# Mutating a minibinder against a DUF551 domain-containing protein

The starting design is a 90-residue minibinder that rests a β-sheet and nearby loops against a largely helical surface of its target, a DUF551 domain-containing protein. All structures and binding outcomes here come from computational prediction, not measurement.

Target sequence: MRYWSYNEQTKSLDDSIVVTVSEDEILDMYWSWWYSKMCEKFGPEVVYRDYTKQDCIDDWVVVHWAWEVKDDETN

Starting design: GVRYEFYVEEEDYPLAERVLEQVIDVVRELGIDEDAVTIDVFIKRKGDDSWIIVRVKVINPDGSIFRYAMYVDPDGEVDVDELRRALLAR

Predicted starting complex, target first:
């Protein structure tokens, strides 16, 4: 299972924290909203057929400027 | 100039350019230093439909970094009012 980190930005101050979430946690908080928005845009038949949980995670990662948590690597 | 990256298939380059031009127009309208701006355009095609995300990064003079991402209508129409509000609030 992959983990993702992102900056949870506060307004106008350089007051941010790094939050780490699992892909399951991403889906818990984003899937319902994301799926509904996709259905509004494309219709439920298209979304059911062509859109996956991985698509939701990929979109969340892009929108939050997230990076994958990896073991330390010297290369 | 503004740096940009397209994460799109070759057939979507015209759509990505149309999105990019609208974002650059807002950057110029607001007088933001174009050399401090990076724009990423993501287009995912599912069947006949396009799913579009644009990301804007601005490096402020004090070195702080502003990041914003928004969904774009499948026809490439950017909600410029939303983008303007986000950039003004940076």
């Amino acid at each position: 299972m992959r983990y993702w980190s992102y900056n949870e930005q506060t307004k106008s101050l350089d007051d941010s924290i790094v939050v780490t979430v699992s892909e399951d946690e991403i889906l818990d908080m984003y899937w319902s909203w994301w799926y509904s928005k996709m259905c509004e845009k494309f219709g439920p038949e298209v979304v059911y057929r062509d859109y996956t949980k991985q698509d939701c995670i990929d979109d969340w990662v892009v929108v939050h400027w997230a990076w994958e948590v990896k073991d330390d690597e010297t290369n | 100039g503004v740096r940009y990256e397209f994460y799109v298939e070759e057939e979507d380059y015209p759509l990505a350019e149309r999105v990019l031009e609208q974002v650059i127009d807002v950057v110029r309208e607001l007088g933001i230093d174009e050399d401090a701006v990076t724009i990423d355009v993501f287009i995912k095609r599912k069947g006949d439909d396009s799913w579009i995300i644009v990301r804007v990064k601005v490096i402020n003079p004090d070195g702080s970094i502003f990041r914003y991402a928004m969904y774009v209508d499948p026809d490439g129409e950017v909600d410029v009012d939303e983008l303007r509000r986000a950039l003004l609030a940076r």

From the sheet, binder F42, I53 and R55 gather around target V62, with R55 also hydrogen-bonding to its backbone. Binder R55 and R67 lie against target W65, A69 meets target V63, and Y71 contacts target Y30 and W33. In the loops, binder K44 and K46 pair with target aspartates, W51 covers target M38, F42 and D59, and D73 forms a salt bridge with target K41.

Each variant is built on, and compared with, the incumbent: the best design so far. Mutated positions are always the binder's.

## R to M at position 55

In the presence of R to M at position 55, predicted binding appears greatly diminished. On strand 3, the arginine packs against target V62 and W65 and hydrogen-bonds to the V62 backbone. Methionine is also long and flexible but cannot donate that bond, which may be why no reliable complex emerges.

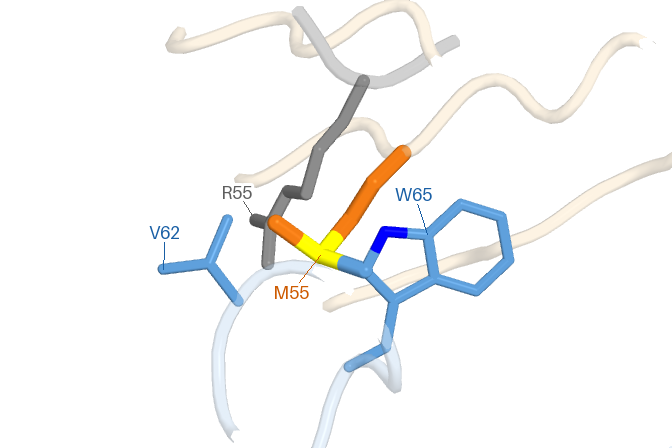
R to M at position 55 beside target V62 and W65, with the old side chain gray, the new one orange and target residues blue. Here and below, any dashes link polar atoms that lie close in one sampled model; the text follows the consensus of the predictions, so the two can differ.

## D to F at position 49 and I to N at position 53

With D to F at position 49 and I to N at position 53, computed binding comes out weaker than for the incumbent. The loop aspartate touches target F42, whereas phenylalanine finds no lasting partner. On strand 3, asparagine keeps isoleucine's contact with target V62 but loses target D59. The salt bridge from binder D73 to target K41 also goes. Either mutation could be responsible.

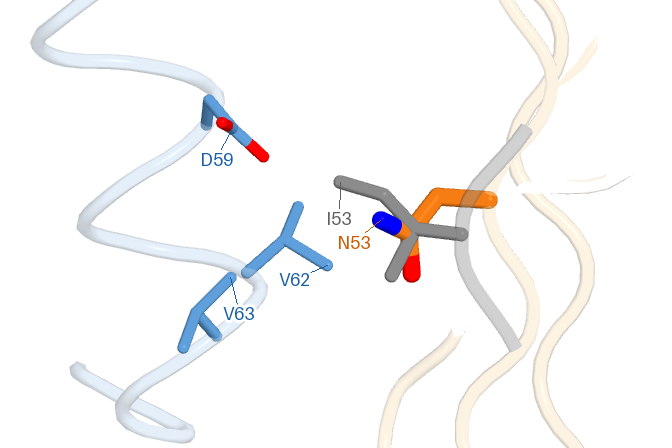
I to N at position 53, with target D59, V62 and V63.

## I to F at position 53

Binding-wise, the variant with I to F at position 53 is predicted to be severely impaired, and its placement on the target is uncertain. Phenylalanine is hydrophobic like isoleucine, but its broad ring probably fits poorly against target D59 and V62.

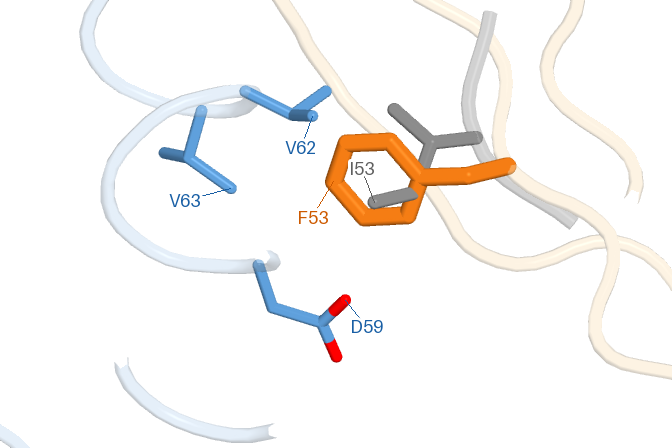
I to F at position 53, with target D59, V62 and V63.

## A to Q at position 69

In the presence of A to Q at position 69, modelled binding appears sharply diminished, with no dependable docking. The alanine's methyl group reaches from strand 4 to target V63. Such a close, nonpolar contact plausibly leaves little room for a longer, polar side chain.

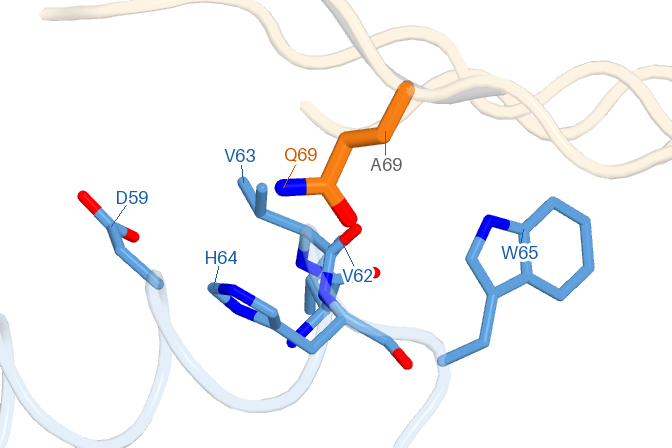
A to Q at position 69, overlaid on the earlier design's pose, with target D59 and V62 through W65.

## R to Y at position 55

With R to Y at position 55, predicted binding comes out far weaker than for the incumbent, and no clear binding mode is found. Tyrosine can donate a hydrogen bond, but its rigid ring presumably cannot reproduce arginine's combined fit to target W65 and the V62 backbone.

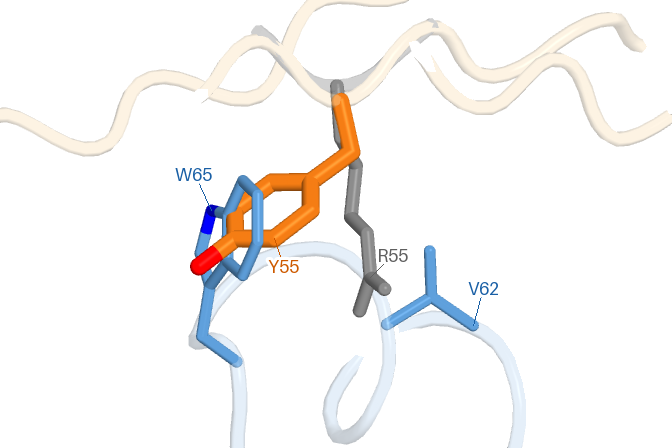
R to Y at position 55, overlaid on the earlier design's pose, with target V62 and W65.

## R to Y at position 67

Binding-wise, the variant with R to Y at position 67 is essentially unchanged in the prediction. This strand 4 tyrosine retains arginine's packing on target W65 and adds packing and a hydrogen bond with target N7. Binder Y68 gains a backbone hydrogen bond to target W65, while the bridge from binder D73 to target K41 disappears. The new contacts bring no net advantage, and the starting design remains the incumbent.

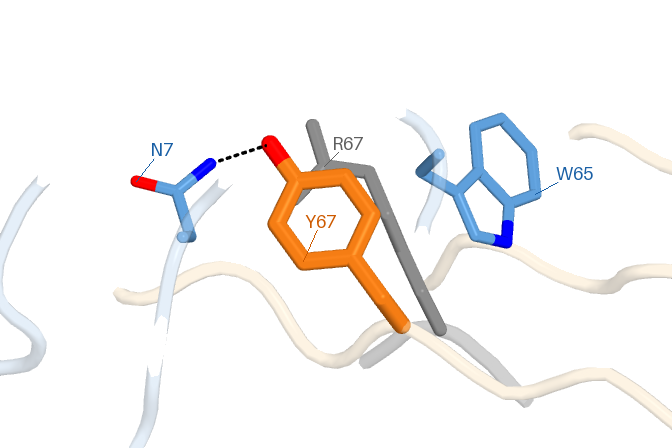
R to Y at position 67, with target N7 and W65.

## I to H at position 53

In the presence of I to H at position 53, computed binding appears diminished. Histidine still touches target V62 but no longer D59. Binder D49, A69 and D73 also lose their respective contacts with target F42, V63 and K41. The spread of these losses suggests that isoleucine's branched, aliphatic shape helps seat the whole sheet.

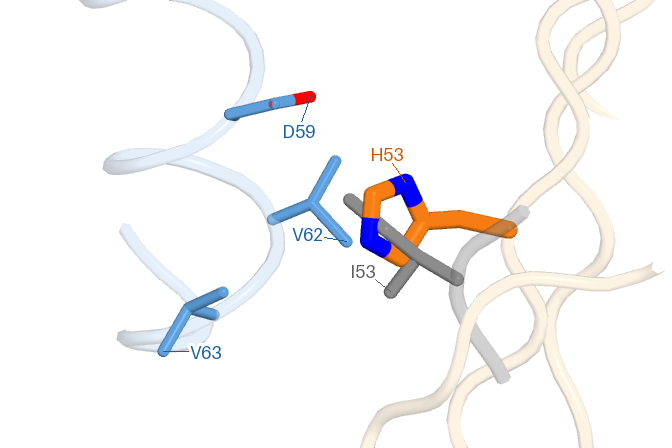
I to H at position 53, with target D59, V62 and V63.

## F to M at position 42 and Y to L at position 71

With F to M at position 42 and Y to L at position 71, modelled binding comes out much weaker than for the incumbent. Two aromatic rings go at once: one from strand 2 that packs on target V62, and one from strand 4 that packs on target W33 and hydrogen-bonds to Y30. No trustworthy complex results, and the mutations' separate effects are unknown.

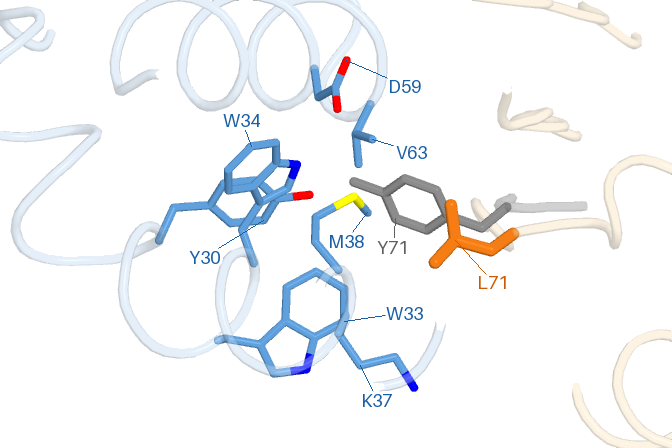
Y to L at position 71, with nearby target residues including Y30, W33 and W34.

## P to V at position 74

Binding-wise, the variant with P to V at position 74 is predicted to be improved. The loop proline only grazes target K41 and F42, whereas valine packs against the F42 ring. Binder A69 also picks up target W65. Better hydrophobic coverage of the ring is a likely explanation, and this variant becomes the incumbent.

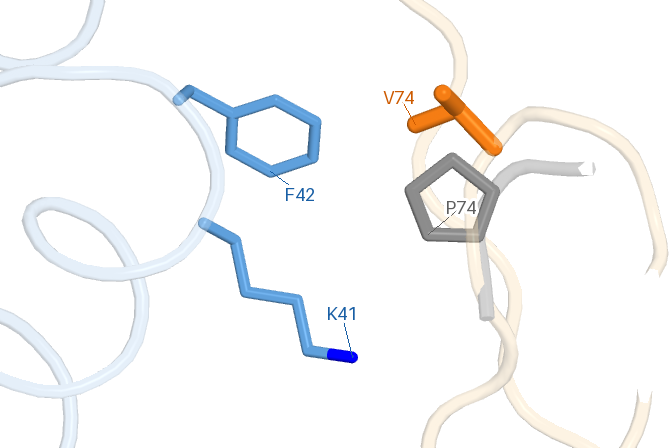
P to V at position 74, with target K41 and F42.

## R to A at position 55

In the presence of R to A at position 55, predicted binding appears greatly diminished, and the binder has no well-defined placement. Alanine removes both the hydrogen-bond donor for target V62 and most of the surface that meets target W65. Since even a small replacement fares badly, crowding alone is unlikely to explain this position's sensitivity.

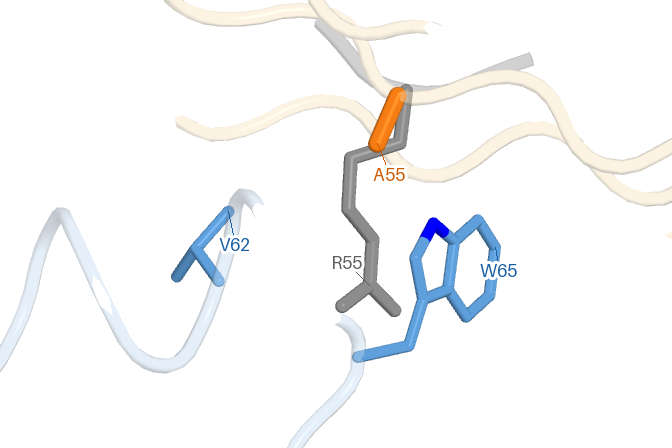
R to A at position 55, with target V62 and W65.

## W to P at position 51 and K to Q at position 57

With W to P at position 51 and K to Q at position 57, computed binding comes out stronger than for the incumbent. The loop tryptophan packs on target M38, F42, Y51 and D59 and hydrogen-bonds to D59; proline keeps only F42 and Y51. On strand 3, glutamine just brushes target W65, where lysine has no steady partner.

Binder K46 now packs on target D55. Binder Y71 trades its hydrogen bond to target Y30 for one to W34 and gains packing on M38, perhaps using space the tryptophan vacates. Neither mutation can be credited alone, and both join V74 in the new incumbent.

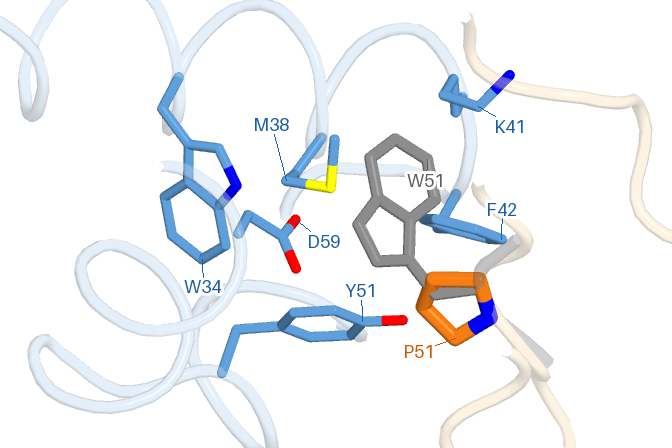
W to P at position 51, with target W34, M38, K41, F42, Y51 and D59.

## Y to N at position 71

Binding-wise, the variant with Y to N at position 71 is predicted to be about unchanged. The incumbent's tyrosine hydrogen-bonds to target W34 and D59 and packs on M38 and K41, while asparagine merely skims K41. Binder K46 also loses its packing on target D55. A new backbone hydrogen bond from binder V72 to target K41 may compensate, though the contacts do not fully explain the tie. The incumbent keeps Y71.

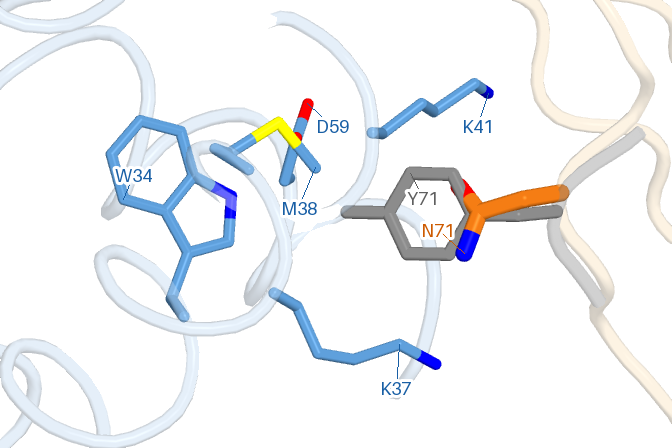
Y to N at position 71, with target W34, K37, M38, K41 and D59.

## R to M at position 55, alongside V74, P51 and Q57

In the presence of R to M at position 55, modelled binding again appears sharply diminished, without a credible complex. The mutations carried forward evidently do not make up for losing arginine's hold on target V62 and W65.

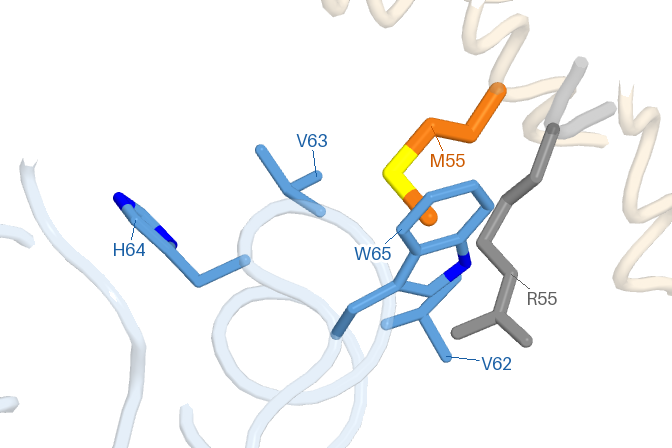
R to M at position 55, with target V62, V63, H64 and W65.

## R to L at position 55

With R to L at position 55, predicted binding comes out far weaker than for the incumbent, and docking is unresolved. Leucine could offer hydrophobic surface to target V62 and W65, but it lacks arginine's reach, charge and hydrogen-bond donors. Nonpolar packing alone seems insufficient here.

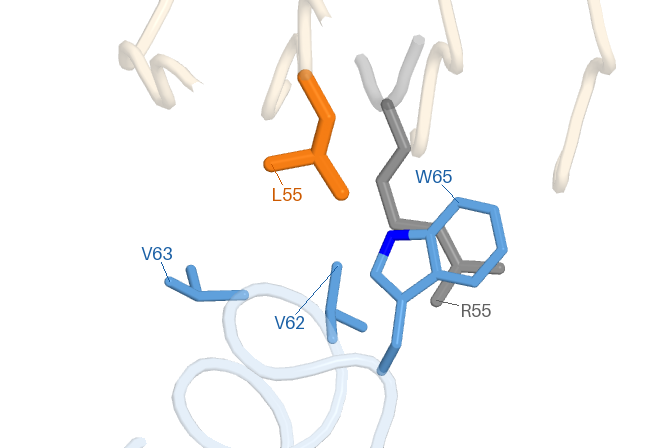
R to L at position 55, with target V62, V63 and W65.

## F to Y at position 42

Binding-wise, the variant with F to Y at position 42 is effectively unchanged in the prediction. Both rings pack on target V62, and the added hydroxyl finds no target partner, consistent with a neutral exchange. The incumbent retains phenylalanine.

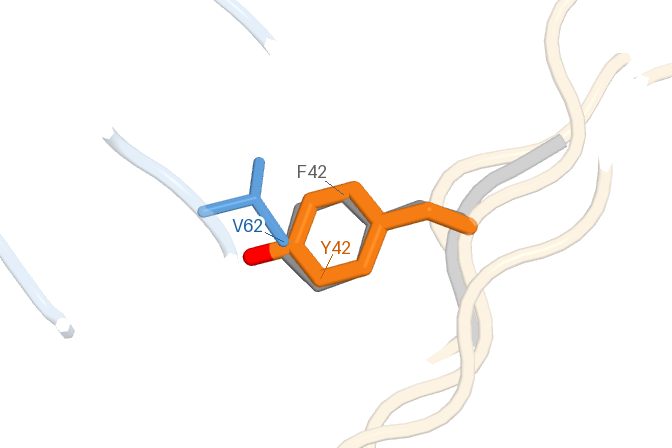
F to Y at position 42, with target V62.

## A to D at position 69

In the presence of A to D at position 69, computed binding appears greatly diminished, with no convincing arrangement of the two proteins. Aspartate brings bulk and charge to where alanine meets target V63. Together with the glutamine result, this suggests a tight site that disfavors larger polar groups.

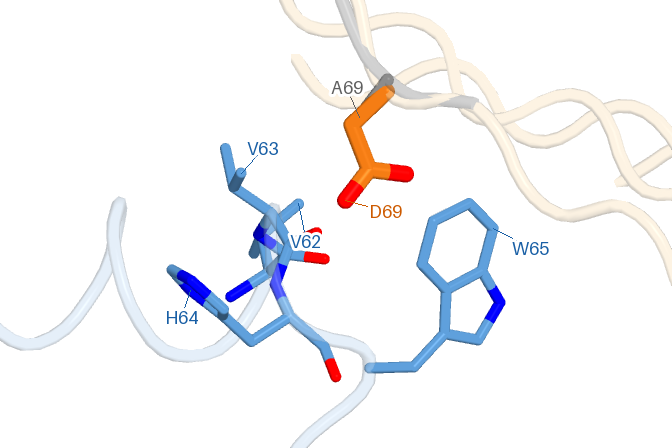
A to D at position 69, overlaid on the earlier design's pose, with target V62, V63, H64 and W65.

## Y to K at position 71

With Y to K at position 71, modelled binding comes out much weaker than for the incumbent, and the binder's position is undetermined. Tyrosine's contacts with target W34, M38, K41 and D59 are given up, but the asparagine variant tolerates nearly the same loss. The trouble may instead be a positive charge near target K37 and K41.

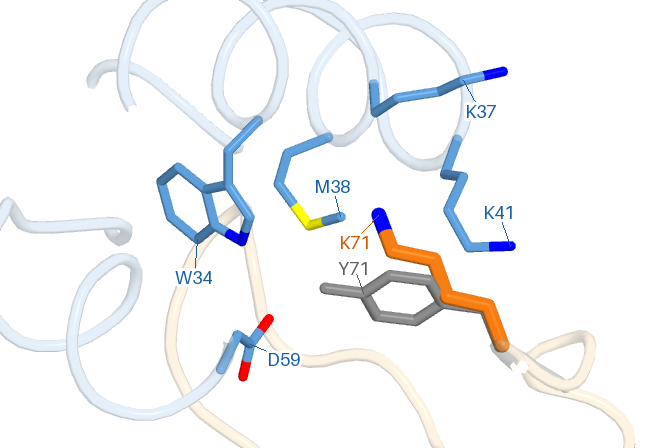
Y to K at position 71, overlaid on the earlier design's pose, with target W34, K37, M38, K41 and D59.

## G to K at position 47

Binding-wise, the variant with G to K at position 47 is predicted to be improved. Neither residue makes steady target contact from this loop. Elsewhere, binder K44 gains a hydrogen bond to the target D55 backbone, and binder I65 forms a backbone-to-backbone hydrogen bond with target L13. Less favorably, binder D48 approaches the like-charged target D50, and binder K46 stops packing on target D55.

The benefit seems indirect, perhaps from a less flexible loop or extra positive charge near an acidic surface. This variant becomes the incumbent.

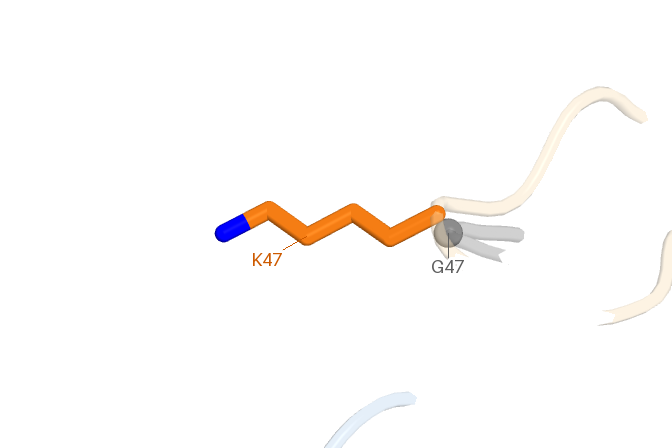
G to K at position 47, with no target residue near enough to be drawn.

## The resulting design

The best design overall carries K47, P51, Q57 and V74. Its predicted binding is far better than the starting design's, and its interface is modelled with confidence.

Final design: GVRYEFYVEEEDYPLAERVLEQVIDVVRELGIDEDAVTIDVFIKRKKDDSPIIVRVQVINPDGSIFRYAMYVDVDGEVDVDELRRALLAR

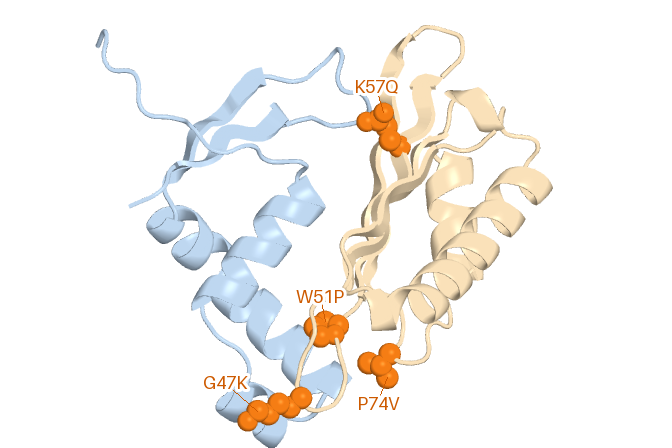
The whole final complex, with the target pale blue, the binder pale orange and side chains that differ from the start as orange spheres.

## What this target wants from a binder

The predictions favor a closely fitted sheet over target V62, V63 and W65. Binder position 55 calls for arginine, which combines packing with a backbone hydrogen bond; methionine, leucine, tyrosine and alanine all fare far worse. Position 53 prefers branched, hydrophobic isoleucine to the rings tried, and position 69 prefers small alanine to glutamine or aspartate. There is more latitude at binder position 42, where phenylalanine or tyrosine serves, and at 67, where arginine or tyrosine does.

Around that core, the predictions favor valine at binder position 74 against target F42, and proline at 51 when paired with glutamine at 57. In that setting, position 71 accepts tyrosine or asparagine, but lysine is best avoided. Positive charge looks better placed in the loop facing the target's aspartates, where binder K44 and K46, never mutated here, form salt bridges and K47 appears to help without touching the target.